# Mutating a nanobody against a stress-response A/B barrel protein

The target is a bacterial stress-response A/B barrel domain-containing protein: MPQVHHMVLLKFKQDVNDAMIAEVLQAVEQLKHSIPGIDYCSSGAYSSPEGFNKGFTHGFLTTFESAAARDRYLPHPKHEIVKNALFALLEDAVAFDFVAD

The starting nanobody, numbered sequentially rather than by an antibody scheme: EVQLVESGGGVVQPGGSLRLSCAASGFTGDILMEYWYRQAAGIERELIASILPSGGTVYVDSVKGRFTISRDNSENTMYLQMNSLRAEDTGLYYCARLDLDTSPRPSLLPYWGQGTLVTVSS

A model of the two together, with the target as the first chain:
């Protein structure tokens, strides 16, 4: 079963500070300890000198062991709690999933 | 044993105010998030306000400017000040928290209370 990469780019509302961002991203990263089927999760601030981020300042990458694992994760109650708190801070987001070769 | 106990619900007329309290006891983990849900009859619970460990607050649009979430760490109590109440605010209000328990290993632990009823009627 091939892995699935779940990439999310984040643009926060103007009044959201760095401490709030760090706190909500910690909760996103901790989902790997509570929901089965997550092989990897990391988050961070945009750091490239190229500047092609289109105003998205942060992101996270979650890698699932399979598409089925990703499909069980998305409606999971713990994911919904964290997602709702994160989305209340966002101006915009891009989610992009793809199957690993 | 961990517990969240809501209080402060009641009957109020439109335009009135209520202050809800959420007393926490028995918790050993670190707080990642604290929040209030509400549930109107026949509808799913909706998250309406959150407070983060840094003191940062988050609100859904329907309550922003009218409700204020706060925390008193010395009393281990979270509050929801509800002003300018409307009929559509009627519902069962739950407090909740998401903890990071680091012993023996990191895990996310959600908890919620049993709710306190708010009725806004003329």
């Amino acid at each position: 079963m091939p892995q699935v990469h779940h990439m999310v780019l984040l643009k926060f509302k103007q009044d959201v500070n760095d401490a709030m961002i760090a706190e909500v991203l910690q909760a996103v990263e901790q989902l790997k300890h509570s929901i089965p089927g997550i092989d990897y999760c990391s988050s961070g601030a945009y750091s490239s000198p190229e500047g092609f981020n289109k105003g998205f300042t942060h992101g996270f990458l979650t890698t699932f062991e399979s598409a089925a694992a990703r499909d069980r994760y998305l409606p999971h109650p713990k994911h919904e709690i964290v997602k709702n708190a994160l989305f209340a801070l966002l101006e915009d987001a891009v989610a992009f999933d793809f199957v690993a070769d | 044993e961990v517990q969240l106990v809501e209080s402060g619900g009641g009957v109020v007329q439109p335009g009135g105010s209520l202050r809800l309290s959420c007393a926490a006891s028995g918790f050993t983990g670190d707080i990642l998030m604290e929040y209030w849900y509400r549930q109107a009859a026949g509808i799913e619970r909706e998250l309406i306000a959150s407070i983060l460990p840094s003191g940062g607050t988050v609100y859904v649009d329907s309550v922003k400017g009218r409700f204020t979430i706060s925390r008193d760490n010395s009393e281990n109590t979270m509050y929801l000040q509800m002003n300018s109440l409307r009929a559509e605010d009627t519902g069962l209000y739950y407090c909740a928290r998401l903890d990071l328990d680091t012993s023996p290993r990191p895990s996310l632990l959600p908890y919620w209370g049993q709710g306190t009823l708010v009725t806004v009627s003329s």

All structures and binding effects here are model predictions, and none should be taken as an experimental finding.

## The CDR1 and CDR2 contacts

Suppose you need a binder at least as good as the parent, meaning the best design so far. Does mutating the binder's Val58 to Ala clear that bar? No, it is predicted to fall far short. Val58, in CDR2, rests against the target's Ala88 and Leu89, whereas the mutant cannot be placed reliably on the target. Alanine offers less nonpolar surface, but without a dependable structure the cause remains open.

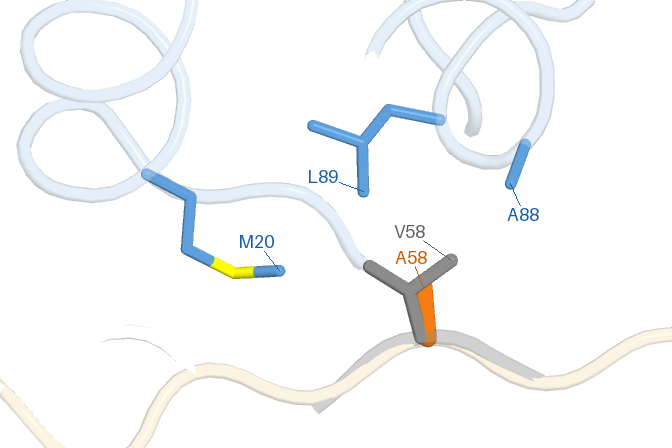
Val58 to Ala overlaid on the parent's pose, with the old side chain gray, the new one orange, and target residues Met20, Ala88 and Leu89 blue. These views use one predicted model apiece and draw its polar contacts as dashes; some don't hold up in repeat predictions, and the text doesn't count them.

Would you keep the Met33 to Ile mutant or drop it? Either would do, since predicted binding hardly shifts. This CDR1 residue lies against the target's Ala85 before and after the mutation. A flexible hydrophobic side chain and a branched one seem to cover that small methyl group equally well. The parent keeps Met33.

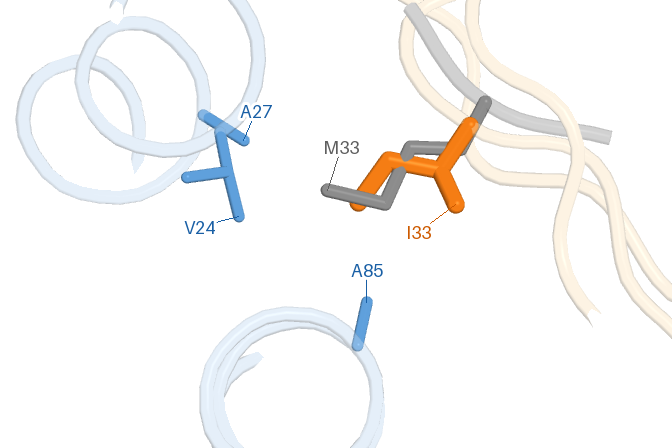
Met33 to Ile, near target residues Val24, Ala27 and Ala85.

What do Leu32 to His and Ser54 to Asp together do to the strength of the complex? They weaken it greatly in the prediction. In the parent, Leu32 touches the target's Gln26, and Ser54 makes both a backbone and a side-chain hydrogen bond with the target's Glu23. The mutant has no trustworthy bound structure. Aspartate could repel the negative Glu23, but its effect cannot be separated from that of the histidine.

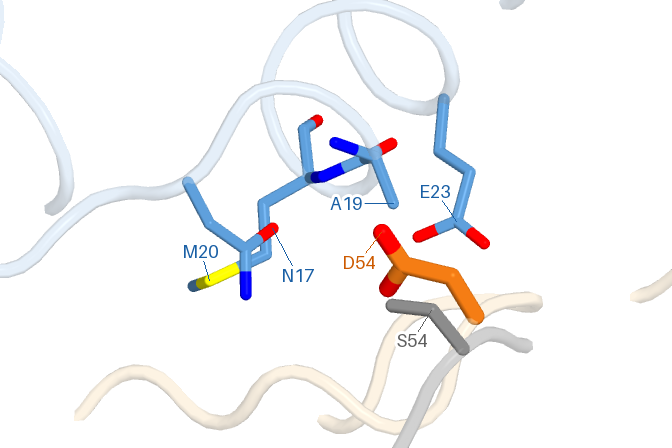
Ser54 to Asp overlaid on the parent's pose, with target residues Asn17, Ala19, Met20 and Glu23.

Would the nanobody bind better or worse after Val58 to Ser? Neither, as it is expected to bind much as before. Serine still meets the target's Ala88 and Leu89, while the binder's Pro110 shifts from the target's Lys78 to Ile81. Position 58 apparently does not require valine's bulk, and the contacts do not explain why alanine fares so differently. The parent is unchanged.

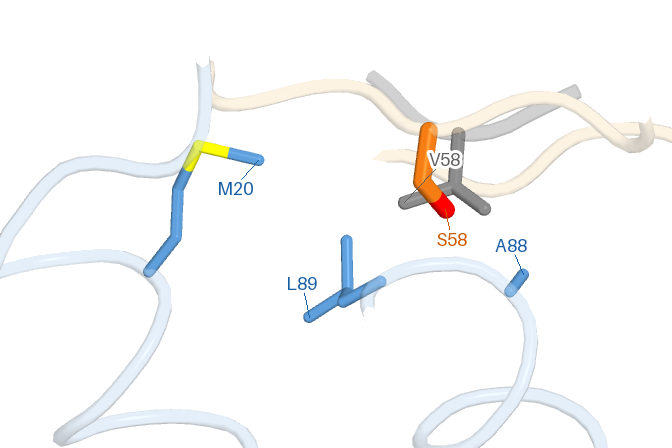
Val58 to Ser, beside target residues Met20, Ala88 and Leu89.

## CDR3 and CDR2 against the target's helices

Is the Pro106 to Gln mutant at least as good as the parent? Yes, it is predicted to match it, though it is not carried forward. Pro106, in CDR3, leans on the target's His33, while glutamine only grazes Gln30 and His33. Elsewhere, the binder's Lys64 gains a salt bridge to the target's Asp15, and the binder's Leu98 reaches the target's Ile81. These gains may offset the looser fit, or position 106 may simply matter little.

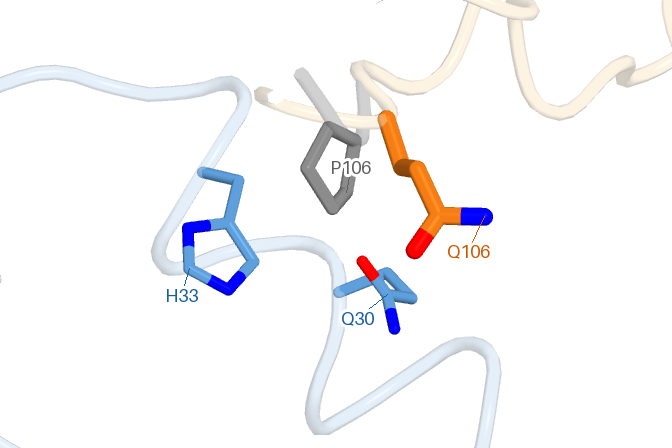
Pro106 to Gln, with target residues Gln30 and His33.

Would you keep or drop Leu108 to Tyr? Drop it, because modelled binding suffers. Leu108 nestles among the target's Gln30, Leu31 and Ser34, with backbone hydrogen bonds to Ser34 and Lys78. Tyrosine instead lies against the target's Ser34, Ile35 and Pro36, with a backbone bond to His76. The long, hydroxyl-tipped ring probably does not fit the leucine's site, and new contacts from the binder's Leu98, Ser107 and Pro110 do not appear to compensate.

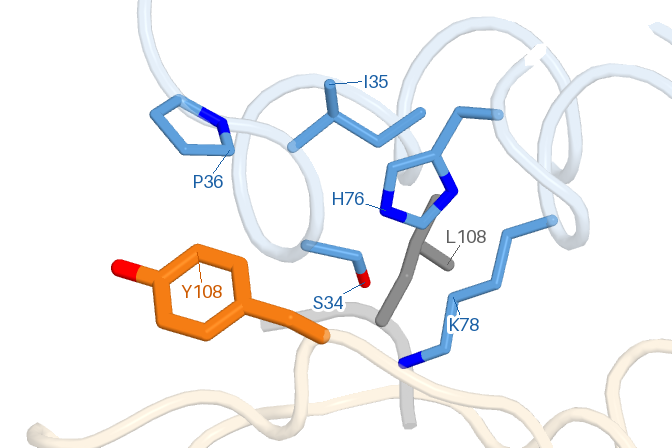
Leu108 to Tyr, with the parent overlaid on the mutant's pose and target residues Ser34, Ile35, Pro36, His76 and Lys78 shown.

What happens to the strength of the complex when Val58 to Ala is paired with Pro110 to Leu? It is predicted to rise, and this mutant becomes the parent. Pro110 touches only the target's Lys78, but leucine spans Pro77, Lys78 and Ile81, whose carbon-rich side chains suit a hydrophobic partner. Ala58 retains the contacts with the target's Ala88 and Leu89. The binder's Met33 also reaches the target's Ala27, and the binder's Tyr35 adds a contact with Ala85 and a hydrogen bond to the backbone of Ile81.

Since Val58 to Ala alone does badly in the same background, the gain probably comes from Leu110, although the two mutations may depend on each other.

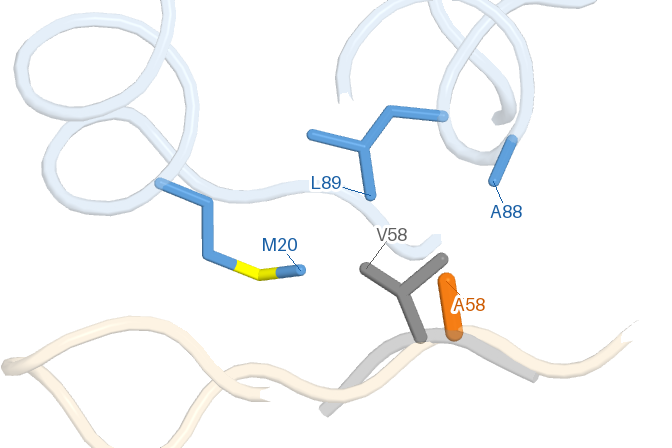
Val58 to Ala, with target residues Met20, Ala88 and Leu89.

Would binding be better or worse after Leu52 to Tyr? Better, according to the prediction, so Tyr52 is carried forward. Leucine at this CDR2 position touches the target's Met20 and Glu23, and tyrosine extends that reach to Val24 and Leu89. The binder's Leu32 picks up a contact with the target's Gln26, while its Met33 loses Ala27, its Ala58 loses Ala88, and its Tyr35 loses the hydrogen bond to Ile81. Covering a largely hydrophobic patch with a broad ring seems to outweigh those losses.

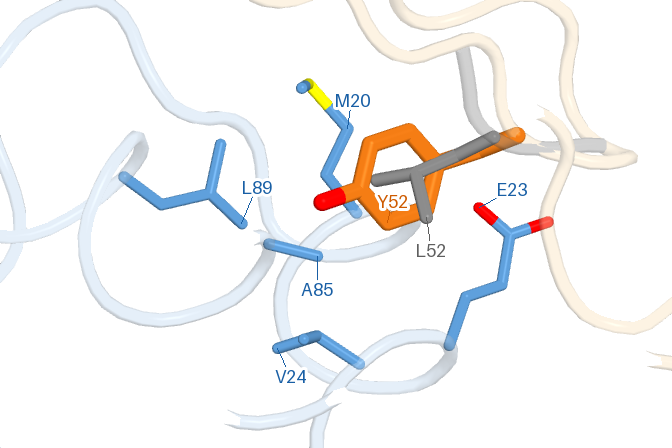
Leu52 to Tyr, among target residues Met20, Glu23, Val24, Ala85 and Leu89.

Does a mutant with both Tyr52 to Phe and Leu108 to Phe measure up to this parent? No, its predicted binding is far poorer. Phe52 touches the same target residues as tyrosine. Phe108 preserves leucine's backbone hydrogen bonds and its contacts with the target's Gln30 and Leu31, and also presses against Ser34 and Val82. The contacts do not explain the decline, and this pair alone cannot show which mutation is responsible. Touching more residues need not mean fitting better.

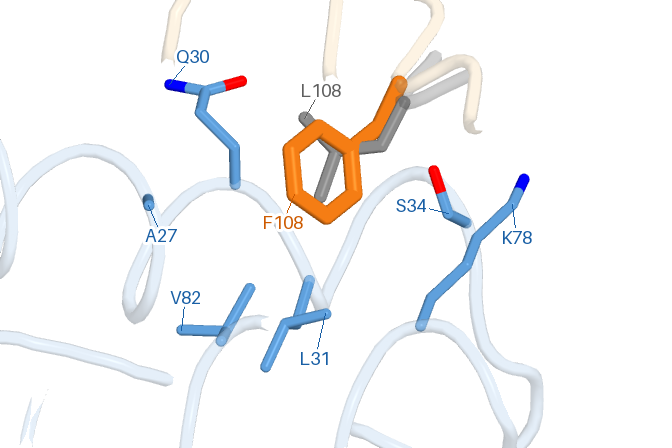
Leu108 to Phe, with target residues Ala27, Gln30, Leu31, Ser34, Lys78 and Val82.

Is the combination of Ser50 to Arg and Leu110 to Tyr one to keep or to drop? Drop it, as computed binding suffers badly. In the parent, Ser50 of CDR2 just brushes the target's Ala85, and Leu110 covers Pro77, Lys78 and Ile81. No reliable complex emerges for the mutant. A long, charged arginine or a bulky tyrosine could each crowd this stretch of helix, so neither can be singled out.

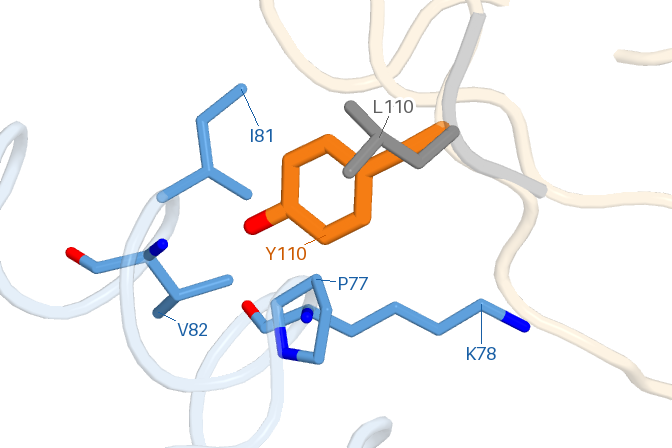
Leu110 to Tyr overlaid on the parent's pose, with target residues Pro77, Lys78, Ile81 and Val82.

What does Tyr52 to Phe by itself do to the strength of the complex? Nothing notable is predicted, and Tyr52 stays. Both rings cover the target's Met20, Glu23, Val24 and Leu89, so the hydroxyl appears dispensable. This also points to Leu108 to Phe as the likely trouble in the earlier pair. Both aromatic residues tried at 108 thus seem to suit that site less well than leucine.

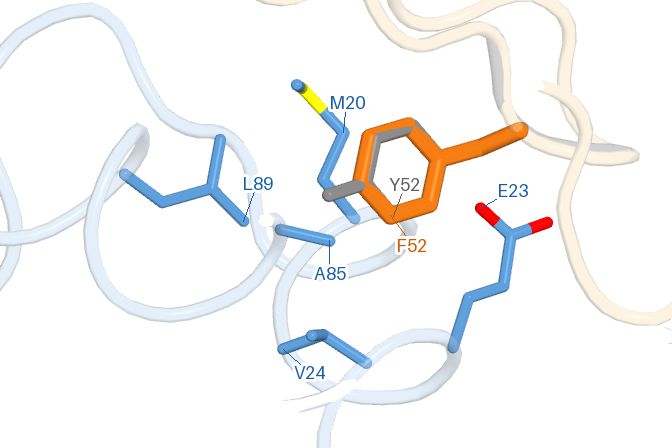
Tyr52 to Phe, among target residues Met20, Glu23, Val24, Ala85 and Leu89.

Would the nanobody bind better or worse with Tyr52 to Leu and Pro106 to Ile? Worse, the model suggests. Ile106 touches the target's His33 just as proline does, but Leu52 gives up Val24 and Leu89. The binder's Leu32 also loses the target's Gln26, although its Met33 and Ala58 regain contacts. Because the mutation at 52 undoes an earlier gain, the missing ring is the likelier cause, with the effect of Ile106 alone untested.

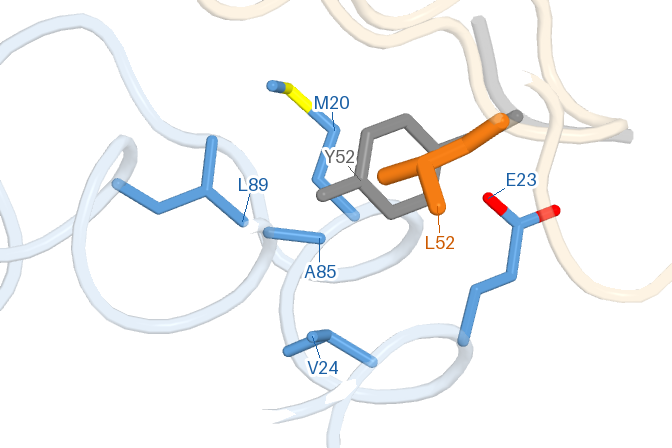
Tyr52 to Leu, with target residues Met20, Glu23, Val24, Ala85 and Leu89.

## Around the target's Ile81, Glu23 and His33

Does the mutant carrying Tyr35 to Arg and Leu110 to Trp hold its own against the parent? No, it is predicted to fall well behind, by a large margin. The parent's Tyr35, in CDR1, sits against the target's Ile81 and Ala85, and its Leu110 also touches Ile81. How the mutant would sit is uncertain. A charge beside this nonpolar surface, an oversized ring at 110, or both could be responsible.

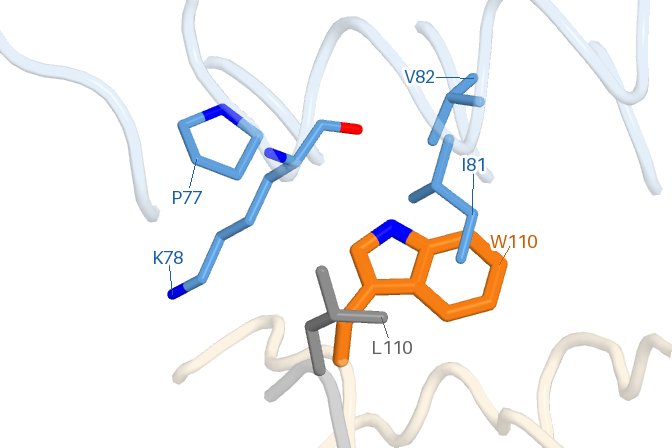
Leu110 to Trp overlaid on the parent's pose, with target residues Pro77, Lys78, Ile81 and Val82.

Would you keep Ser54 to Ile or let it go? Let it go, since predicted binding drops sharply. Isoleucine touches the target's Ala19 and Glu23 and preserves the backbone hydrogen bond to Glu23, but it has no hydroxyl to make serine's other bond. The binder's Leu32, Tyr52 and Trp112 also lose the target's Gln26, Val24 and Ile81, respectively. A small hydrogen-bond donor facing the carboxylate may help seat the whole nanobody.

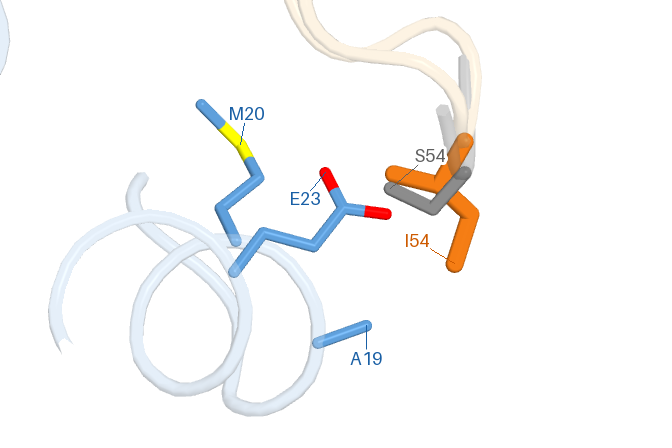
Ser54 to Ile, beside target residues Ala19, Met20 and Glu23.

How does Pro106 to Thr affect the strength of the complex? It makes no notable difference in the model, and the parent keeps proline. Threonine takes over the contact with the target's His33, with no changes elsewhere. CDR3 apparently does not need proline's rigid ring to hold this position.

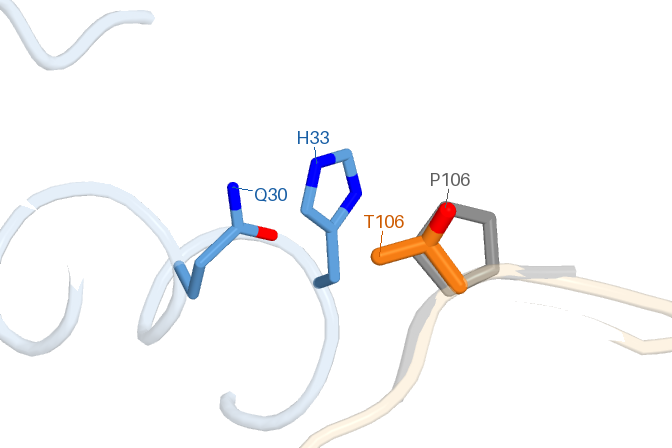
Pro106 to Thr, near target residues Gln30 and His33.

Would binding be better or worse after Ser54 to Tyr together with Leu108 to Met? Much worse, by prediction. The parent's Ser54 hydrogen-bonds to the target's Glu23, and its Leu108 lies against Gln30 and Leu31, but the mutant finds no convincing placement. Losing serine could be enough, given the isoleucine result. Methionine at 108 is not tested alone, however, so its share is unknown.

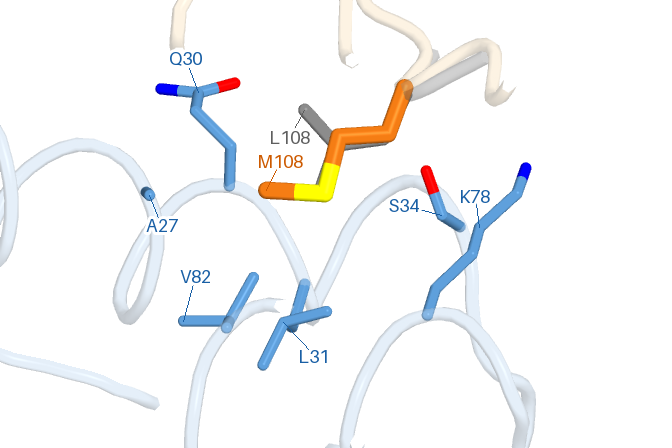
Leu108 to Met, with target residues Ala27, Gln30, Leu31, Ser34, Lys78 and Val82.

Does Tyr35 to Asn clear the bar set by the parent? Yes, it is predicted to surpass it, and it becomes the new parent. Tyrosine rests on the target's Ile81 and Ala85, whereas asparagine only skims Ile81, so the contacts do not account for the gain. One possibility is that a smaller, uncharged side chain relieves crowding near Ile81, which the binder's Leu110 and Trp112 also touch.

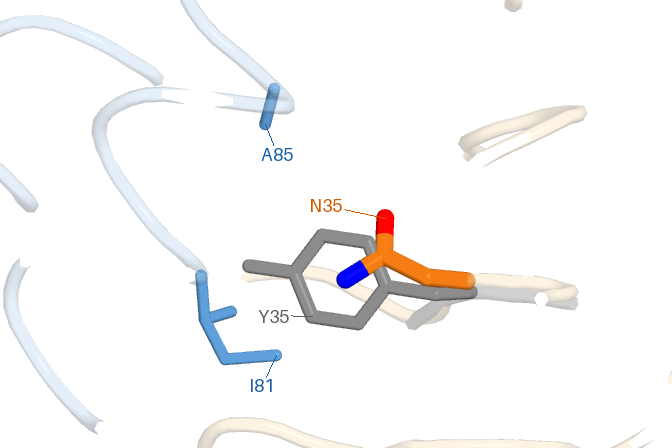
Tyr35 to Asn, with target residues Ile81 and Ala85.

Would you keep or drop Pro106 to Gly? You could go either way, as expected binding is about the same, and proline stays. Glycine makes only glancing contact with the target's Gln30 and His33. Meanwhile, the binder's Arg105 settles against His33 and its Leu108 against the target's Ser34, so neighbors in the loop may make up for the missing side chain.

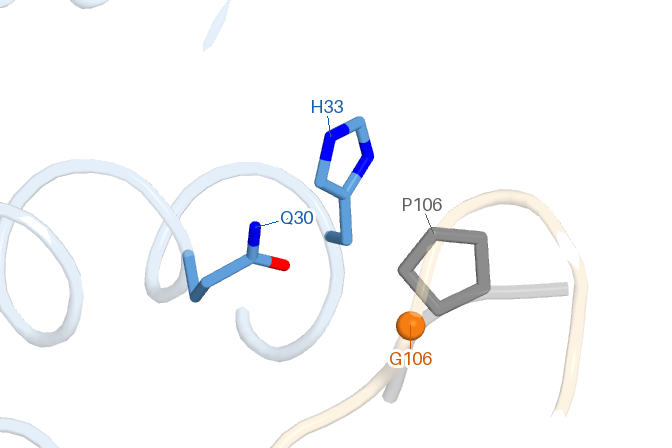
Pro106 to Gly, beside target residues Gln30 and His33.

## The interface as a whole

The best design carries Tyr35 to Asn, Leu52 to Tyr, Val58 to Ala and Pro110 to Leu. It is predicted to bind far better than the starting nanobody, and its interface is modelled with confidence.

Its sequence is: EVQLVESGGGVVQPGGSLRLSCAASGFTGDILMENWYRQAAGIERELIASIYPSGGTAYVDSVKGRFTISRDNSENTMYLQMNSLRAEDTGLYYCARLDLDTSPRPSLLLYWGQGTLVTVSS

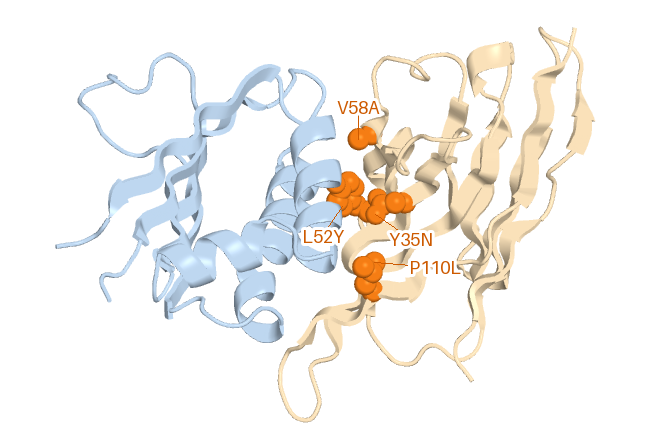
The final complex, with the target pale blue, the binder pale orange, and side chains that differ from the start as orange spheres.

So what does this target want from a binder? The predictions favor well-fitted cover of the nonpolar patches on its helices. At binder position 52, that means an aromatic ring, tyrosine or phenylalanine, over the target's Met20, Glu23 and Val24. At 110 they favor leucine across the target's Pro77, Lys78 and Ile81. At 108 they favor leucine again, against the target's Gln30 and Leu31, with backbone hydrogen bonds to Ser34 and Lys78.

Among polar residues, they favor serine at 54, hydrogen-bonded to the target's Glu23, and asparagine over tyrosine at 35. The binder's framework also takes part in the final model, with Tyr37 hydrogen-bonded to the target's Asn84 and Lys64 paired with its Asp15. Binder position 106 tolerates glutamine, threonine or glycine, and 33 tolerates isoleucine, while the effect of alanine at 58 depends on what accompanies it.

The predictions argue against aromatic rings at 108 and against trading Ser54 for a bulky hydrophobic residue. They also counsel caution with aspartate at 54, arginine at 35 or 50, and large rings at 110, although that evidence comes only from paired mutations.